Q: A tryptophan sits on a helix at this site, among leucines and charged side chains. What protein does it belong to, and what is the starting binder?

A: The target is a RelE/ParE family toxin from a type II toxin-antitoxin system of Labrys, possibly just one domain of it. The binder is an 82-residue minibinder. All structures and binding effects here are predicted by computation, not measured in a laboratory.

Target: MRYSKLAKEDLLKIWRDISAHDEVAADRILDLIRDRCDLLRDQPRLGAQRPEIGEGARVLIVEKWLAFYREIAGGVQIVRVVDGRRDLKQIEWSH

Starting binder: NDPNASPAEIKKALAKKAKEVLKLNGFDPKDYGFALIGIEDGYYYLFAIKDPKYIEIKFLKKDNNKIVEVLDKDGKELPFLN

In silico complex, binder last:
Amino acid sequence: MRYSKLAKEDLLKIWRDISAHDEVAADRILDLIRDRCDLLRDQPRLGAQRPEIGEGARVLIVEKWLAFYREIAGGVQIVRVVDGRRDLKQIEWSH
Amino acid sequence: NDPNASPAEIKKALAKKAKEVLKLNGFDPKDYGFALIGIEDGYYYLFAIKDPKYIEIKFLKKDNNKIVEVLDKDGKELPFLN
């Protein structure tokens, strides 16, 4: 299991936005996203295919957030974690 | 090492080490929030945040959560001690 630089920045933004009001809630959301993504270790095809986002892209829905990931040698890489209510056309898909 | 440690317990232990990194770099730990952002195979990634600044601290899960890298938001390496 790996997290891209952009995915870590996405998670930091989520934490900062929530922690301004409730740090415990911010930590719980990060824990939830991480626990759901950990399922991908054993079930890398759990998320729906999203080829329009990028080659091999899949999405896992975690409450209002979308975790975009791909299969890699030795597991999965979480590439982006975004608010599912945003305009998804603006998502930068990076390695 | 407690293999059954909760994420909150892990964060608390890592934050204690992160506060020492902040002090070494001339920062006041009281000004910072801490977020456990990433758990990869063999590593923890803890962020220490004082908006708009942050540092990213990479810990080796083995060897009592030894610090292996500290980067500022621009990717510049900062000093640390174990």

Q: The first variant makes A35->L and E56->D in the binder. A35, on strand 1, rests against the target's W15, and E56, on strand 3, forms a salt bridge with the target's K8. What happens?

A: A large loss of affinity is predicted. L35 reaches the target's L12, W15 and L30, but D56 hardly reaches K8, and binder K11 loses its salt bridge to the target's E23. The leucine may crowd the interface, or the aspartate may be too short; their effects cannot be separated.

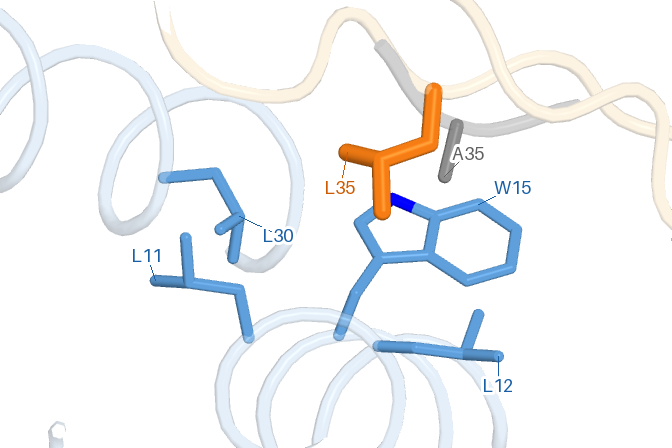
A35->L beside the target's L11, L12, W15 and L30, with the old side chain gray, the new one orange and target residues blue. Only one of the repeated predictions is pictured each time, with dashes for its possible hydrogen bonds; the discussion ignores those that don't recur across predictions.

Q: What about I49->V with P79->K? I49, on strand 2, packs against the target's L12, W15 and R16, while P79 lies in a loop with no lasting target contact.

A: The pair is expected to enhance affinity and becomes the best design so far. V49 keeps W15 and R16 but lets go of L12, and K79 makes no stable contact. The contacts do not explain the gain, and neither mutation can claim it alone.

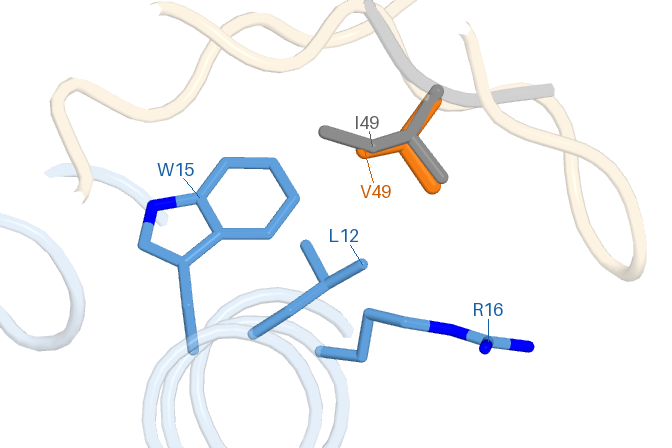
I49->V with the target's L12, W15 and R16.

Q: Building on that, how do S6->V and A35->P fare? S6, in helix 1, has no regular partner on the target, and A35 touches the target's W15.

A: They are expected to reduce affinity sharply. P35 still meets W15 and V6 stays clear, but helix 1 changes its contacts: binder P7 leaves the target's D31, and binder D2 comes near the like-charged D35 and D38 of the target. Proline lacks a backbone NH and may distort strand 1, though the valine could contribute.

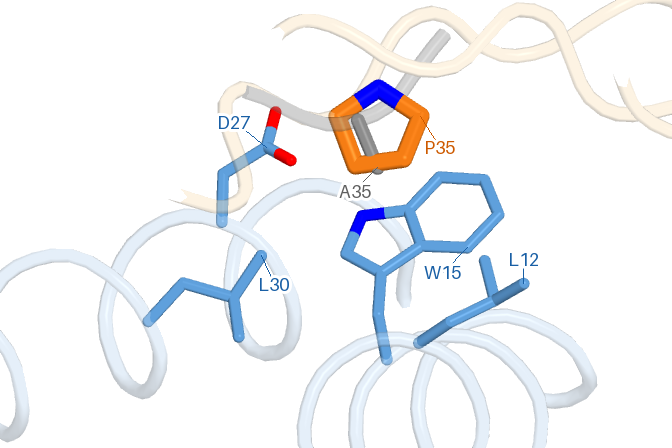
A35->P amid the target's L12, W15, D27 and L30.

Q: And S6->T alone, at that same non-contacting helix position?

A: Predicted affinity is essentially unchanged, so serine stays. T6 also finds no lasting partner, which probably explains why this conservative swap matters little.

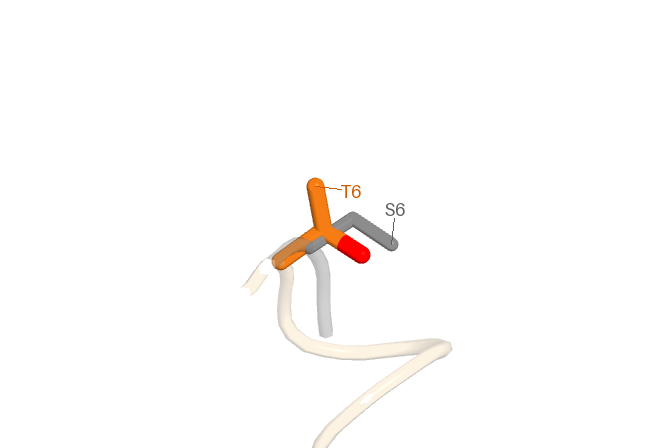
S6->T, with no target residue near enough to draw.

Q: Suppose A35->S comes with E56->R, altering the binder's contact with the target's W15 and its salt bridge to the target's K8?

A: The result is a large predicted loss. S35 still lies against W15, but R56 has no steady contact, and binder E40 pairs with K8 instead. Arginine is a poor electrostatic match for lysine, and serine may suit the aromatic ring less well. Either could be responsible.

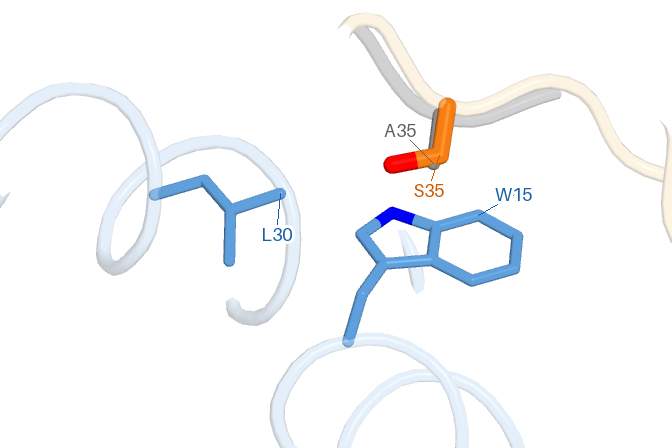
A35->S next to the target's W15 and L30.

Q: Binder E40, on strand 1, packs against the target's R2 and hydrogen bonds to the backbone of its Y3. What does E40->M do?

A: It leaves predicted affinity about level and is not kept. M40 lies against R2 and Y3 without the hydrogen bond, so the added packing may roughly offset the lost polar contact.

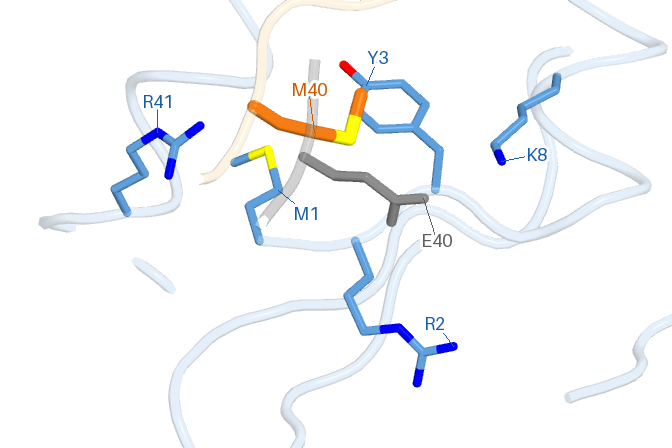
E40->M with the target's M1, R2, Y3, K8 and R41.

Q: I37, also on strand 1, sits against the target's K8, L11 and L12. How about I37->V?

A: No appreciable change is predicted, and isoleucine remains. V37 touches the same residues, suggesting that a slightly smaller branched side chain serves this largely nonpolar patch equally well.

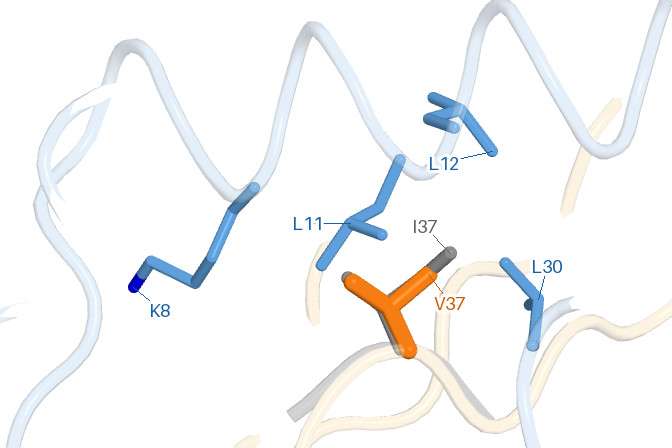
I37->V among the target's K8, L11, L12 and L30.

Q: Take K11->R with Y45->V. K11, in helix 1, forms salt bridges with the target's E23 and D27, and Y45, on strand 2, leans on the target's K8.

A: Affinity is expected to stay much the same, so neither is adopted. R11 pairs with the target's D27 and D31 but approaches its positively charged R34. V45 loses touch with the target, while binder E40 gains a salt bridge to K8. These exchanges may balance out.

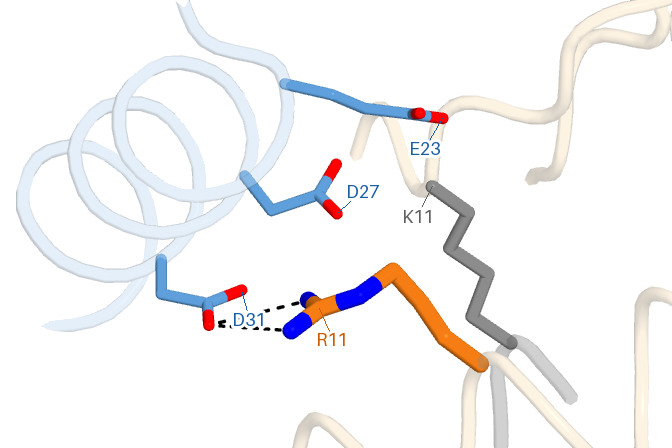
K11->R with the target's E23, D27 and D31.

Q: What follows from P7->H and E40->L? P7, in helix 1, packs against the target's D31, and E40 meets the target's R2 and Y3 backbone.

A: A predicted gain, making this the best design so far. H7 adds a hydrogen bond to D31, and L40 settles against the target's M1 and Y3. Elsewhere, binder N4 reaches D31, and binder V49 trades the target's W15 for L12. A donor beside aspartate and a leucine beside nonpolar groups both make chemical sense, but neither is tested alone.

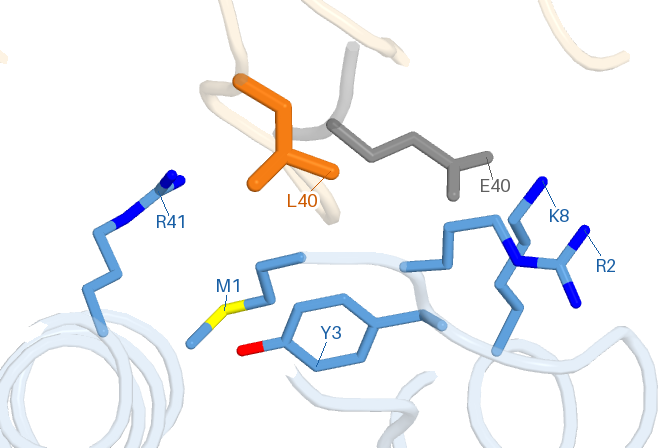
E40->L near the target's M1, R2, Y3, K8 and R41.

Q: With those in place, consider F34->H and K73->S. F34, on strand 1, only grazes the target's W15 and E23; K73, in a loop, has a backbone hydrogen bond with the target's K5.

A: This variant is expected to reduce affinity. H34 remains peripheral, and S73 merely brushes K5. The lost hydrogen bond may matter, or phenylalanine may support the binder's own fold better than histidine.

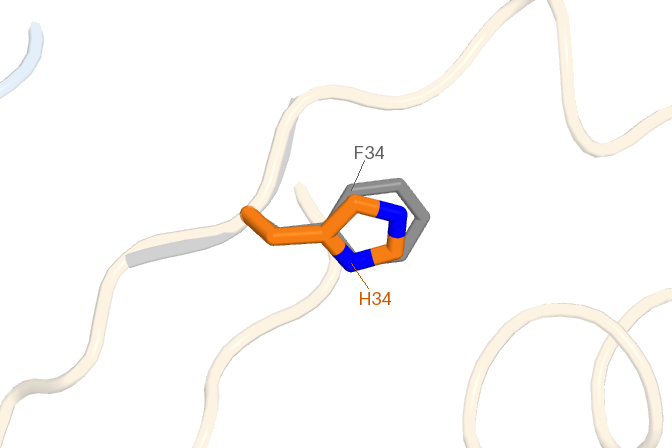
F34->H, with no target residue close enough to appear.

Q: And K11->H with P52->Q? K11 pairs with the target's E23 and D27, whereas P52, in a loop, has no consistent contact.

A: Predicted affinity falls steeply. H11 scarcely touches D27 and forms neither salt bridge, while Q52 only skims the target's R16. A shorter, mostly neutral histidine probably cannot serve this acidic patch, although removing proline may also loosen the loop.

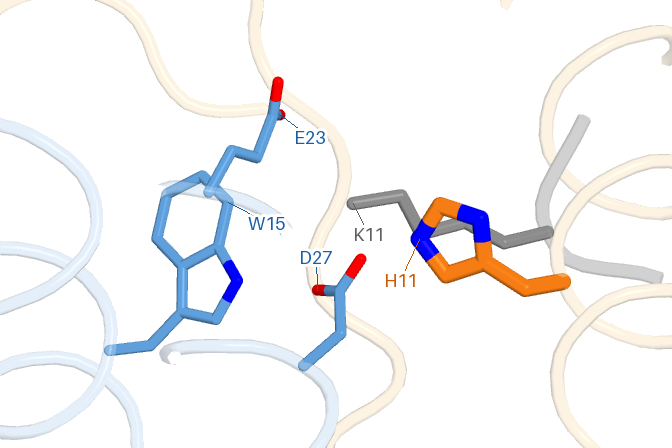
K11->H with the target's W15, E23 and D27.

Q: What if strand 1 takes L36->V and I37->Y? L36 has a backbone hydrogen bond with the target's R34, and I37 here packs against the target's K8, L11, L12 and L30.

A: The predicted loss is large. Y37 keeps only K8, and V36 loses the hydrogen bond. Since valine at 37 is tolerated, one plausible reading is that tyrosine is too bulky for the leucine patch and displaces the strand, but L36->V may share the blame.

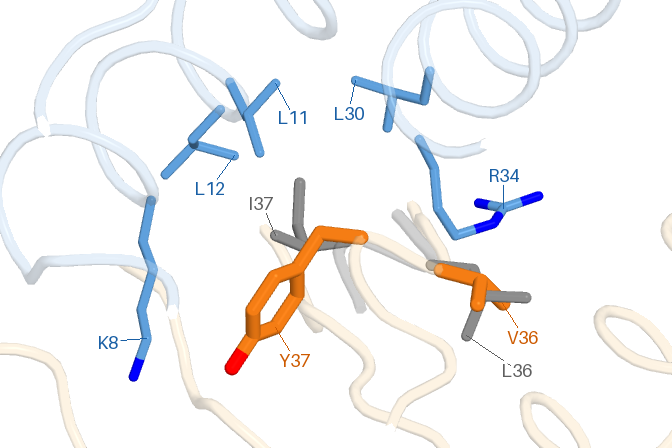
I37->Y and L36->V with the target's K8, L11, L12, L30 and R34.

Q: How does N4->Y do alongside K11->R? N4, in helix 1, touches the target's D31, and K11 bridges to the target's E23 and D27.

A: The prediction is roughly neutral, and the best design so far stands. Y4 spreads over the target's D31, L32 and D35, hydrogen bonding to D35. R11 again pairs with D27 and D31, close to the target's R34. A wider contact area does not necessarily bring a predicted gain.

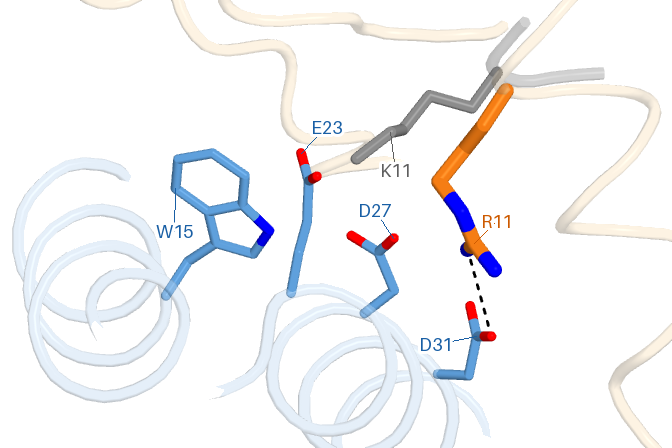
K11->R beside the target's W15, E23, D27 and D31.

Q: Now K11->R is paired with L40->M. K11 has the same acidic partners, and L40 lies against the target's M1 and Y3. What is the effect?

A: Together they are expected to reduce affinity greatly. R11 behaves as before, while M40 swaps M1 for the target's R2, and binder K73 loses its hydrogen bond with the target's K5. Arginine appears in two neutral variants, which casts suspicion on losing leucine. Yet methionine is no worse than glutamate earlier, so the combination may matter, and the contacts do not fully explain so large a drop.

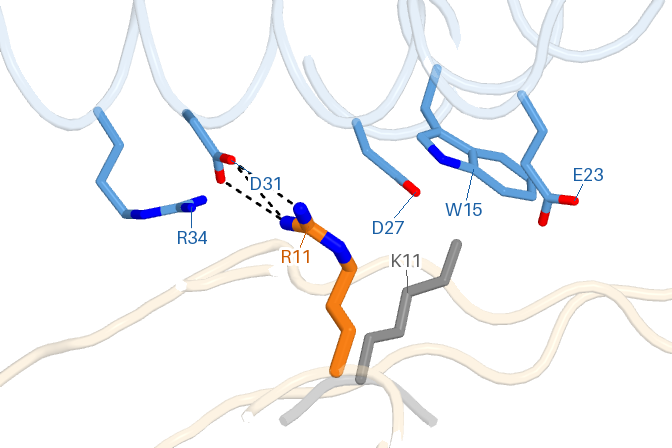
K11->R with the target's W15, E23, D27, D31 and R34.

Q: Binder G38, on strand 1, makes only glancing contact with the target's R34. What does G38->A bring?

A: It is expected to enhance affinity and joins the best design so far. A38 is just as marginal against R34, so new contacts do not account for the gain. Alanine restricts the backbone more than glycine and may steady the strand, whose neighboring residues engage the target.

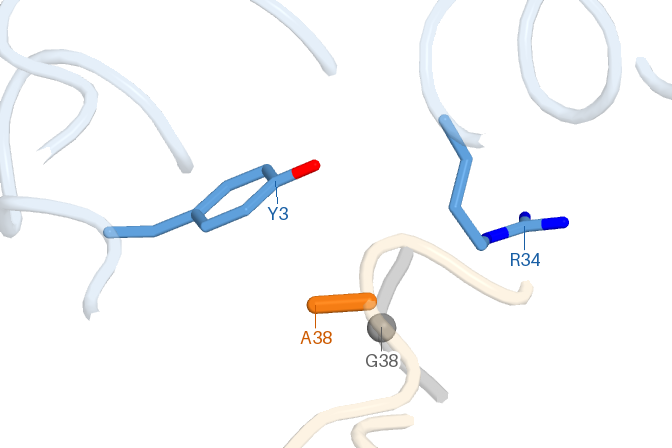
G38->A with the target's Y3 and R34.

Q: On strand 2, F47 packs against the target's K8 and L12. What about F47->M?

A: Predicted affinity holds about steady, and phenylalanine is retained. M47 covers the same residues, suggesting that a sizable nonpolar side chain suffices without an aromatic ring.

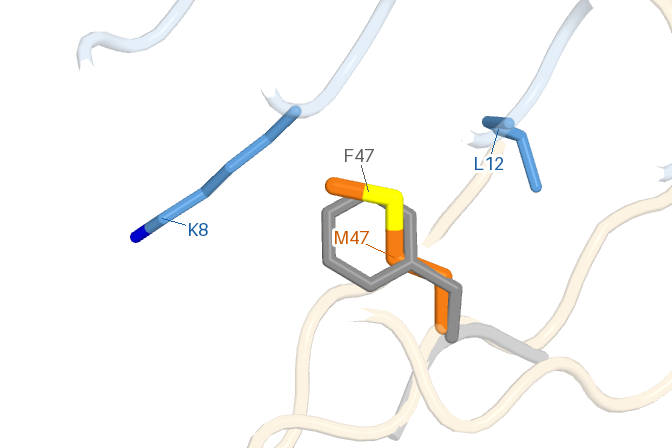
F47->M against the target's K8 and L12.

Q: Which design comes out best overall?

A: The one carrying P7->H, G38->A, E40->L, I49->V and P79->K. Its predicted gain over the start is large, and its interface is modelled with confidence.

Final binder: NDPNASHAEIKKALAKKAKEVLKLNGFDPKDYGFALIAILDGYYYLFAVKDPKYIEIKFLKKDNNKIVEVLDKDGKELKFLN

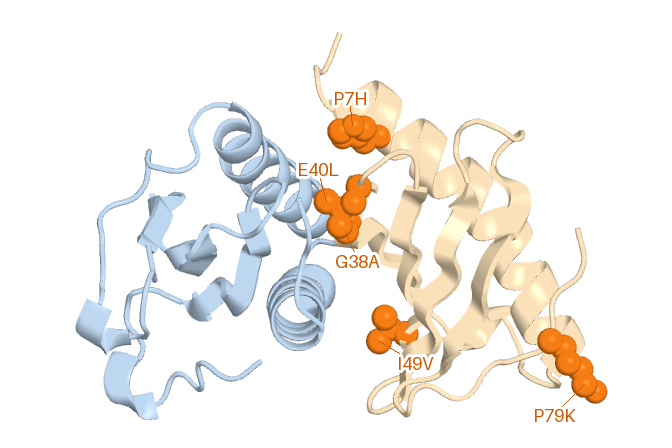
The whole final complex, with the target pale blue, the binder pale orange and side chains that differ from the start as orange spheres.

Q: So what does this target want from a binder?

A: The predictions favor compact nonpolar side chains in the middle: binder A35 against the target's W15, isoleucine or valine at 37 against its L11 and L12, and V49 with phenylalanine or methionine at 47 over its L12. Along strand 1, they favor alanine over glycine at 38 and leucine at 40 by the target's M1 and Y3, while binder L36 and I39 hold the target's R34.

Around that center, the favored design matches polar partners. Binder H7 hydrogen bonds to the target's D31, and a long positive side chain at 11, preferably lysine, faces the target's E23 and D27. Binder D41, D51 and E56 pair with the target's R41, R16 and K8, respectively, and binder Y54 hydrogen bonds to the target's E9.

The predictions argue against replacing binder A35, shortening or reversing the charge of E56, putting histidine at 11 or 34, placing tyrosine at 37, or giving up L40. Each of those warnings comes from paired mutations, so the individual blame remains uncertain.